Reshaping a minibinder against integration host factor subunit alpha

Target sequence: MALTKAEMSEYLFDKLGLSKRDAKELVELFFEEIRRALENGEQVKLSGFGNFDLRDKNQRPGRNPKTGEDIPITARRVVTFRPGQKLKSRVENASPKDE

Starting binder, 94 residues: GEEEDLFMLGFLYVLLAWAFRRKAKRIRRLLRRLGNKDRRAARIVRRKMARSEKVFEEGQRSPEGAERAFLWFRKSLLRLARIERKVRRQLARQ

Predicted complex (target, then binder):
Amino acid sequence: MALTKAEMSEYLFDKLGLSKRDAKELVELFFEEIRRALENGEQVKLSGFGNFDLRDKNQRPGRNPKTGEDIPITARRVVTFRPGQKLKSRVENASPKDE
Amino acid sequence: GEEEDLFMLGFLYVLLAWAFRRKAKRIRRLLRRLGNKDRRAARIVRRKMARSEKVFEEGQRSPEGAERAFLWFRKSLLRLARIERKVRRQLARQ
């Protein structure tokens, strides 16, 4: 299950009837809170669903398309979601043939 | 399917409630740094925090409750975002 800003915005627009603008604003607000918490060393646990974590993305080569100058793409931290055991068990029980 | 939609609704409102509580607590800390001079902002945050507990519990009882909780937390989180910006501007002028 991938959890990205774009996927959540699309879900809010398509399934819950928010405008694209409102969906984007909402997603940015709660992802900002998640990032702040994780950067402070706090855990972000959603009981019954899982945990959010930060993952470092390394600095990598890049280029300024305007000047042609080599400008590295800065290292950054991104929010990732890890499903919890209850969610994993629910998926596994939906396919009992795995036993 | 319907099970995935109900899962996402529950996930989203719980996530919004978490974000709401965190932002509300932060705004209360910022207001204390401002000497509690903005009494209206403090009252709004206090009232929303108190109501949020009932709204969250209502969301646990039914899918209809979860939808109402989602809408309430969405509106409330957006309002708190505006209040936080105001309070931070006030602190920057100190």
């Amino acid at each position: 299950m991938a959890l990205t800003k774009a996927e959540m915005s699309e879900y809010l627009f398509d399934k819950l009837g928010l405008s694209k603008r409102d969906a984007k604003e909402l997603v940015e607000l709660f992802f900002e809170e998640i990032r702040r918490a994780l950067e402070n060393g706090e855990q972000v646990k959603l009981s019954g669903f899982g945990n959010f974590d930060l993952r470092d993305k390394n600095q990598r080569p890049g280029r300024n398309p305007k000047t042609g100058e080599d400008i590295p793409i800065t290292a950054r931290r991104v929010v990732t979601f890890r499903p919890g055991q209850k969610l994993k068990s629910r998926v596994e029980n939906a396919s009992p043939k795995d036993e | 399917g319907e099970e995935e939609d109900l899962f996402m609704l529950g996930f989203l409102y719980v996530l919004l409630a978490w974000a709401f509580r965190r932002k509300a607590k932060r705004i209360r800390r910022l207001l204390r740094r401002l000497g509690n001079k903005d009494r209206r902002a403090a009252r709004i945050v206090r009232r929303k925090m108190a109501r949020s507990e009932k709204v969250f519990e209502e969301g646990q009882r039914s899918p209809e409750g979860a939808e109402r909780a989602f809408l309430w937390f969405r509106k409330s989180l957006l309002r708190l975002a505006r209040i936080e910006r105001k309070v931070r501007r006030q602190l920057a002028r100190q």

The site on integration host factor subunit alpha combines helix and strand surfaces. The binder's first helix lies across the target's hydrophobic M8, F30, I34, L46 and F49 and reaches the charged E33, R36 and E42. Its third helix covers the target's L12, L16, L26 and L29. All structures and binding effects here are computed, not measured. Each mutant edits the binder and is compared with the current lead, initially the starting design.

L12V + E84P gives a predicted loss. The binder's L12 rests against the target's M8 and Y11, while its E84, in the third helix, pairs with the target's R36. The mutant cannot be placed reliably, so its contacts are unknown. Valine shortens the reach and proline tends to break helices, so either could be responsible.

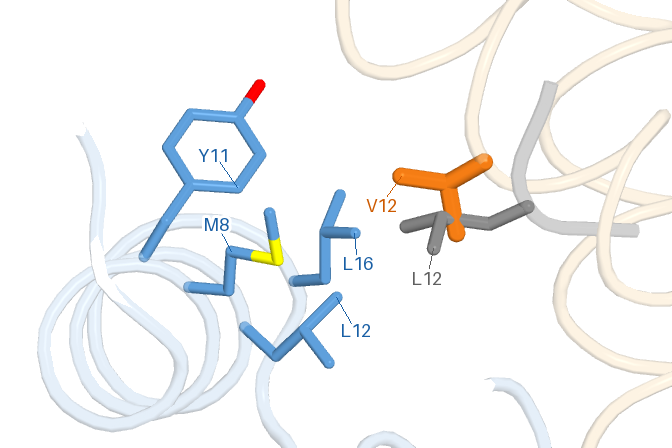
L12V near the target's M8, Y11, L12 and L16, with the old side chain gray, the new one orange and target residues blue. These views use one predicted model apiece and draw its polar contacts as dashes; the text follows the consensus of the predictions, so the two can differ.

With F11Y + R22Y + L78V, predicted binding falls and the pose becomes uncertain. The binder's F11 sits in a pocket lined by the target's L3, M8, L46, F49, F52 and F81, where a hydroxyl may be unwelcome. R22Y also removes the charge that pairs with the target's E33 and E42, and L78V shrinks a side chain touching its E25 and L29.

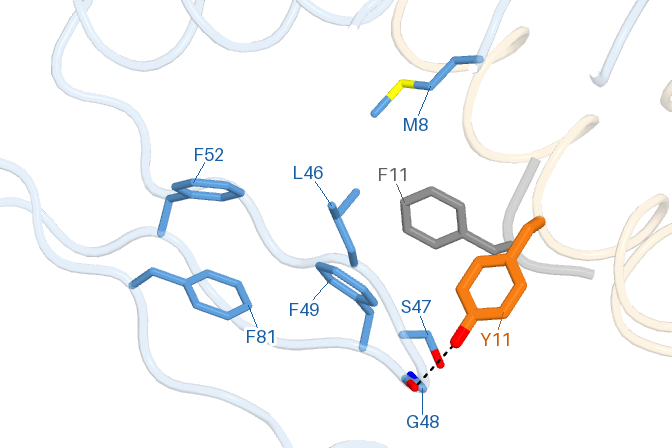
F11Y among the target's M8, L46, F49, F52 and F81.

L78H + E84D is a predicted loss, with no dependable pose. Histidine is a more polar neighbor for the target's L29, and the shorter aspartate may struggle to reach its R36.

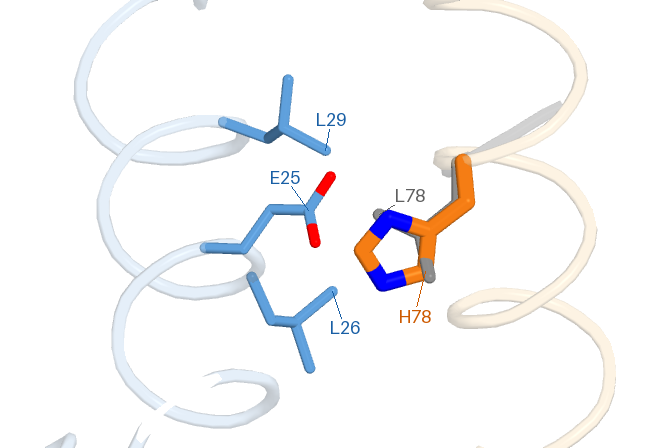
L78H, laid onto the earlier pose, near the target's E25, L26 and L29.

E3L + R26Y also loses ground in the prediction. The binder's E3 has no consistent partner, but its R26 forms a salt bridge with the target's E33. Tyrosine cannot replace that bridge, though the unresolved pose leaves the cause open.

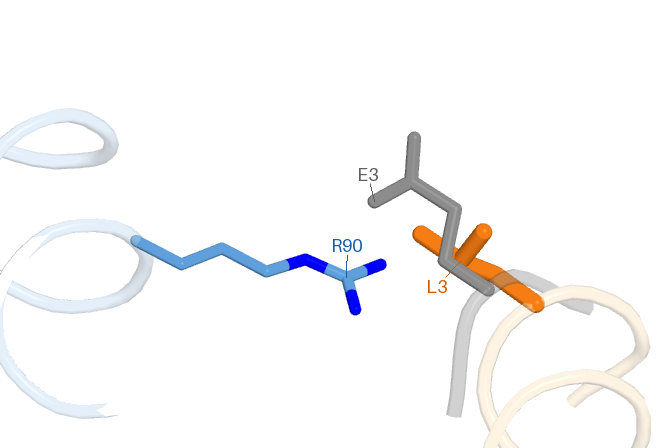
E3L, laid onto the earlier pose, near the target's R90.

For R74F + E84W, the result is a predicted loss. The binder's R74 lies against the target's L18 and L26, which might seem to suit a ring, while tryptophan at 84 gives up the pairing with the target's R36. No trustworthy pose emerges to show which change matters.

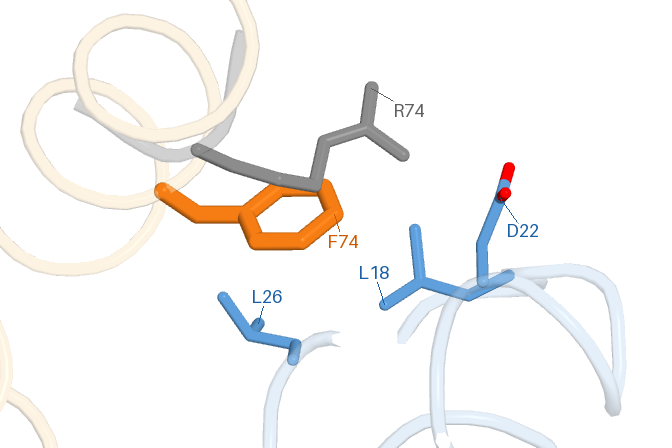
R74F beside the target's L18, D22 and L26.

F11Y + F70K weakens predicted binding and leaves the placement unclear. Besides the pocket hydroxyl, it puts a charge where the binder's F70 covers the target's L12, L16 and L26. Both edits plausibly make a greasy contact too polar.

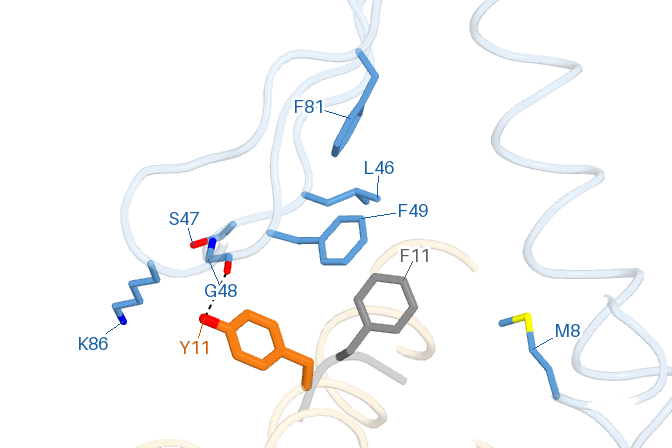
F11Y near the target's M8, L46, F49 and F81.

R26M alone produces a predicted loss, again without a settled pose. Methionine removes both the attraction to the target's E33 and a possible repulsion from its R36. Together with the tyrosine mutant, this suggests the salt bridge is worth the nearby like charge.

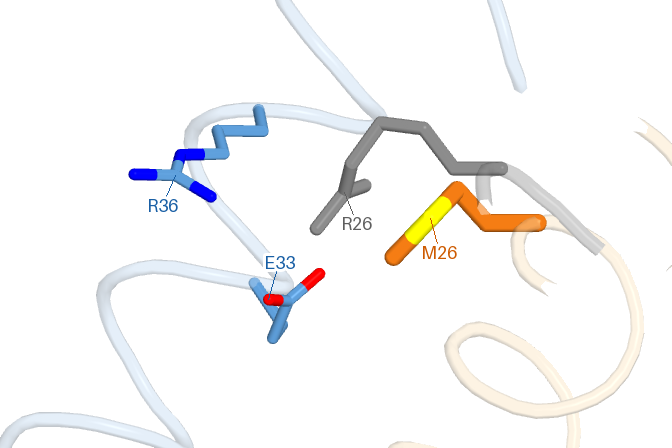
R26M beside the target's E33 and R36.

F11E + W18V brings a large predicted loss, and the binder finds no reliable position. Glutamate would bury a charge in the hydrophobic pocket. Valine would leave bare much of what the binder's W18 covers: the target's E33, I34, A37, V44 and L46.

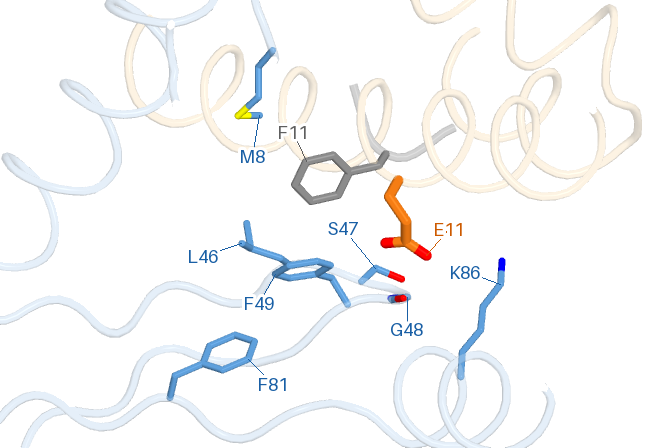
F11E near the target's M8, L46, F49 and F81.

M8F + L9P + L77Y comes out as a predicted loss. The binder's M8 contacts the target's Y11, its L9 grazes the same ring, and its L77 only brushes the target's L26 and L29. Proline may disrupt the first helix, but the pose is too uncertain to judge any edit separately.

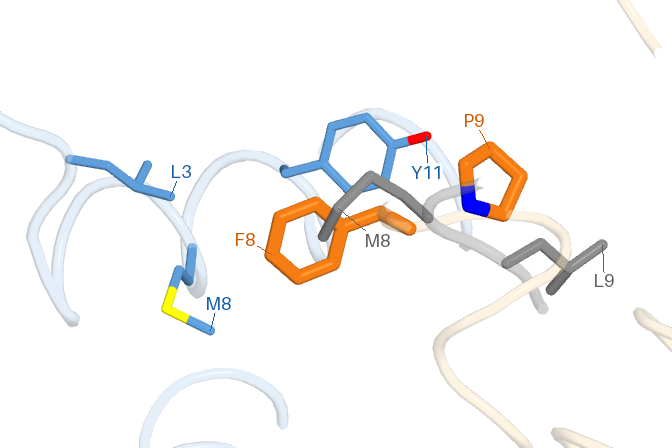
M8F and L9P near the target's L3, M8 and Y11.

F7M + L77F delivers a large predicted gain and becomes the current lead. At binder position 7, methionine trades contacts with the target's M1, F49 and L87 for one with R90. At 77, phenylalanine settles against the target's L26, L29, F30 and E33, where leucine hardly reached. Filling that gap is an attractive explanation, though the two edits share the credit.

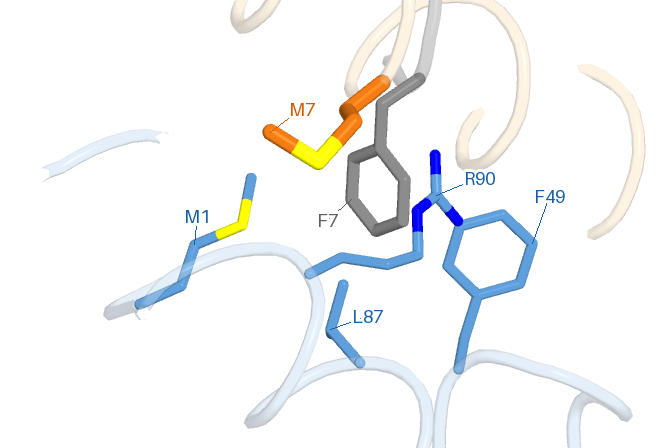
F7M among the target's M1, F49, L87 and R90.

W18F causes a large predicted loss. The smaller ring keeps the target's E33, I34, V44 and L46 but loses A37. Elsewhere, the binder's D5, M7 and F11 lose packing with the target's K15, R90 and L46, respectively. In this lead, tryptophan may help seat the whole helix.

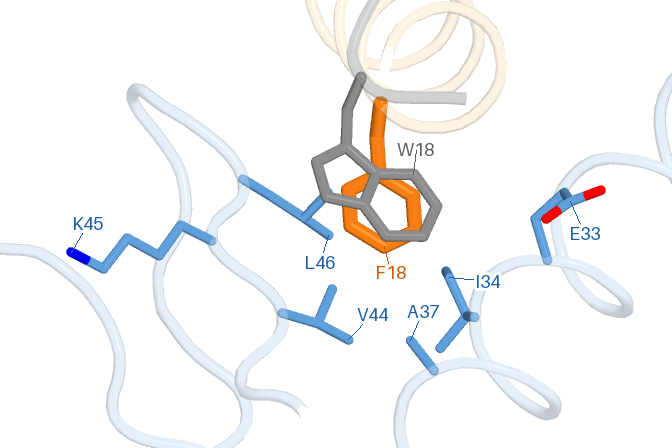
W18F beside the target's E33, I34, A37, V44 and L46.

V14K + K23T + A81R earns a predicted gain and is carried forward. The binder's V14 touched the target's L46 and F49; lysine keeps F49 and hydrogen-bonds to the backbone of S47. Arginine at 81 reaches the target's L29 and pairs with E32, despite approaching R36, where alanine made no lasting contact. The new polar contacts may outweigh the salt bridge to the target's E33 that K23T gives up.

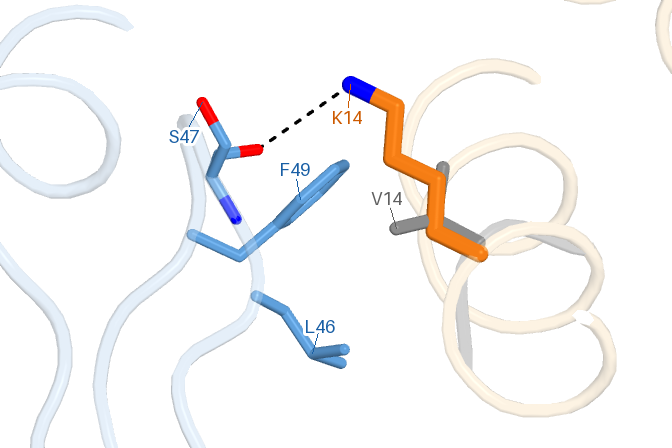
V14K beside the target's L46, S47 and F49.

D5F + F11I + L12K suffers a large predicted loss, with no credible pose. The binder's D5 had contacted the target's Y11 and paired with K15, a pairing phenylalanine cannot make. Isoleucine removes the pocket's aromatic ring, and lysine puts a charge against the target's M8, Y11 and L12. Any of these could hurt.

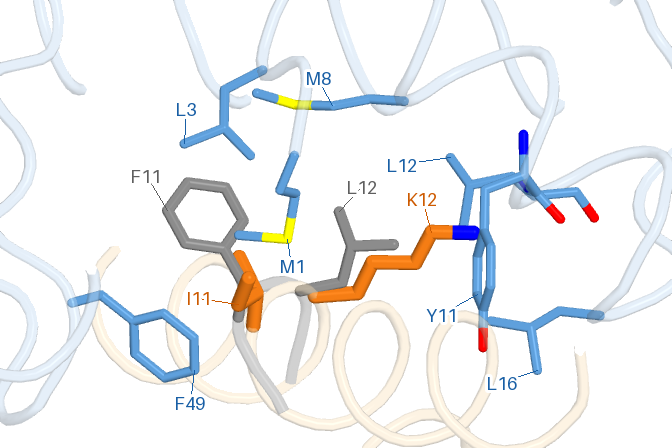
F11I and L12K, laid onto the earlier pose, near the target's L3, M8, Y11, L12 and F49.

W18F + R22Q leaves predicted binding about the same. This time phenylalanine keeps all of tryptophan's partners, the target's E33, I34, A37 and V44, while glutamine loses the salt bridges to E33 and E42. Both the lead and the accompanying edit differ from the earlier W18F mutant, so the need for tryptophan seems to depend on context.

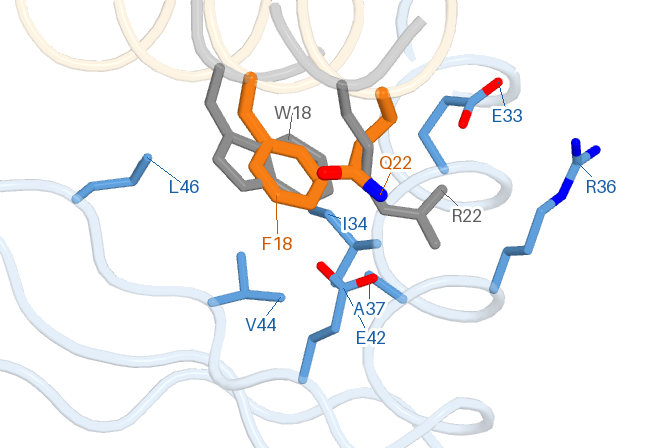
W18F and R22Q near the target's E33, I34, R36, A37, E42 and V44.

L16A yields a predicted gain and joins the current lead. Alanine still touches the target's F30, and the binder's A19, F70 and F77 pick up contacts with that ring. A few contacts fade near the binder's N-terminus, including D5's backbone hydrogen bond to the target's Y11. The smaller side chain probably lets both helices close around the target's F30.

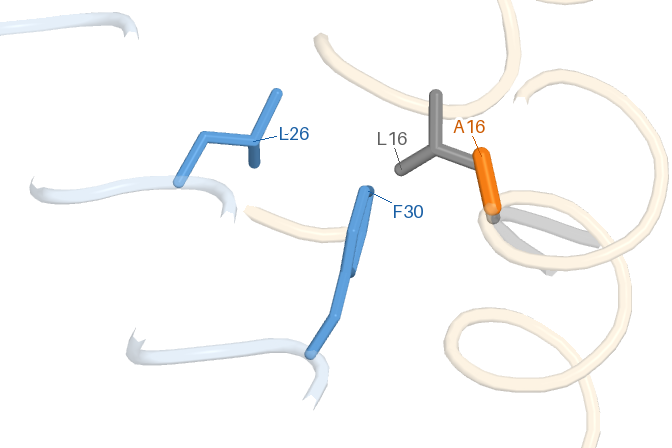
L16A beside the target's L26 and F30.

R22K makes no real difference to the prediction and is not kept. Lysine retains the salt bridge to the target's E42 but drops arginine's contacts with E33, R36 and A37. As with glutamine, the full arginine network appears dispensable.

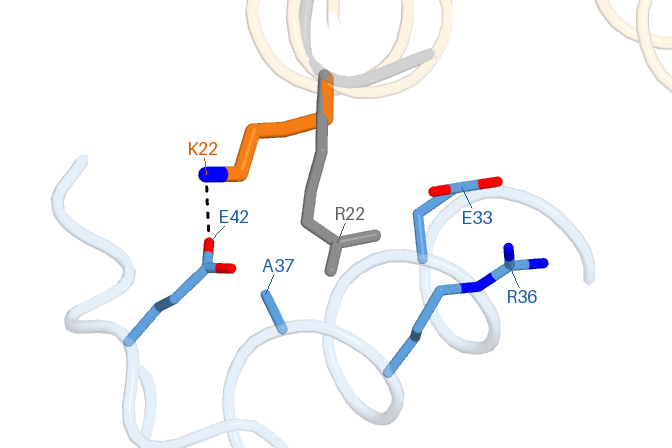
R22K near the target's E33, R36, A37 and E42.

E3Y + R81M is neutral in the prediction, so the current lead stays. Tyrosine rests on the target's A94, which glutamate only skimmed. Methionine keeps the contact with the target's L29 and removes a charge near R36. The binder's R81 no longer pairs with the target's E32 in this lead, which may explain why its charge seems expendable.

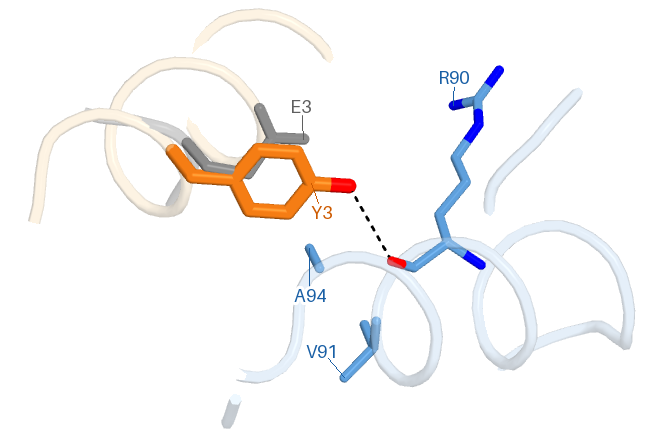
E3Y near the target's R90, V91 and A94.

With F70I, predicted binding holds level and the lead is unchanged. Isoleucine keeps the target's L16 but loses L12, L26 and F30. Salt bridges appear from the binder's R74 and E84 to the target's D22 and R36, respectively, perhaps compensating.

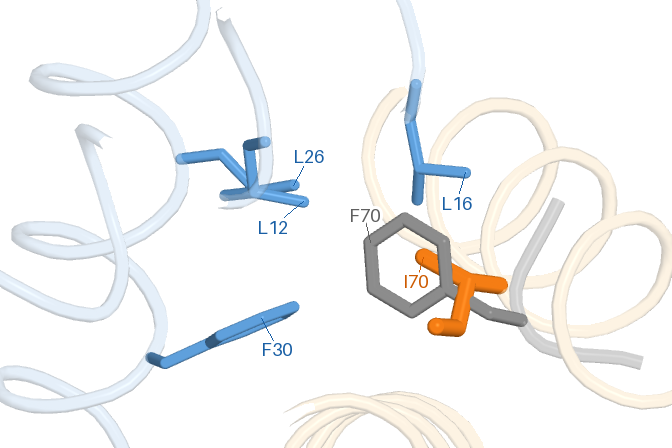
F70I beside the target's L12, L16, L26 and F30.

L9E + L15F results in a large predicted loss. Glutamate loosens binder position 9's contact with the target's Y11. Phenylalanine at 15 adds the target's M8 and L46 to F30 and I34, but the binder's F11 loses the target's F52 and F81, and its K14 loses F49. The larger ring may crowd its neighbor out of the pocket, although L9E could contribute.

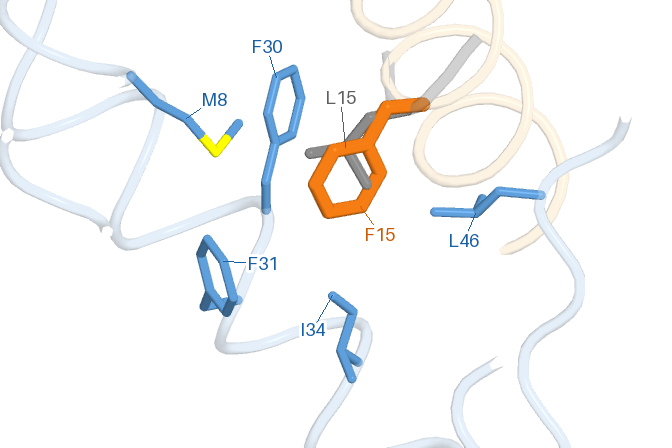
L15F among the target's M8, F30, F31, I34 and L46.

The best design carries F7M + V14K + L16A + K23T + L77F + A81R, a large predicted gain over the start, with a confidently modelled interface.

Final sequence: GEEEDLMMLGFLYKLAAWAFRRTAKRIRRLLRRLGNKDRRAARIVRRKMARSEKVFEEGQRSPEGAERAFLWFRKSFLRLRRIERKVRRQLARQ

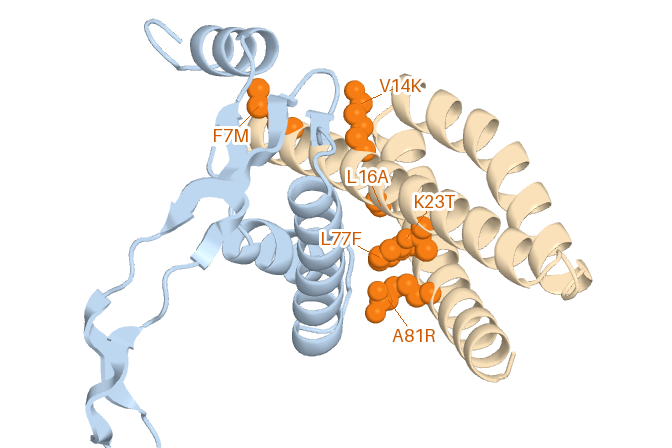
The final complex, with the target pale blue, the binder pale orange and side chains that differ from the start as orange spheres.

The predictions favor a hydrophobic center with carefully matched side chains. Binder position 11 holds phenylalanine in the pocket formed by the target's L46, F49, F52 and F81; every replacement accompanies a predicted loss, though none is tested alone. Around the target's F30, the favored binder has leucine at 15, a small alanine at 16 and phenylalanine at 77, the last introduced together with methionine at 7. An aromatic ring at 18 covers the target's I34 and V44, with tryptophan the safer choice, and leucine at 12 meets its M8 and Y11.

At the edges, the predictions favor arginine at binder position 26 facing the target's E33, and lysine at 14 reaching its S47 backbone, although that lysine is never tested alone. Binder positions 3, 22 and 81 look more forgiving, and 70 accepts isoleucine. They argue against polar or charged groups in the hydrophobic patches, proline within the helices, and extra bulk that may displace a well-seated neighbor.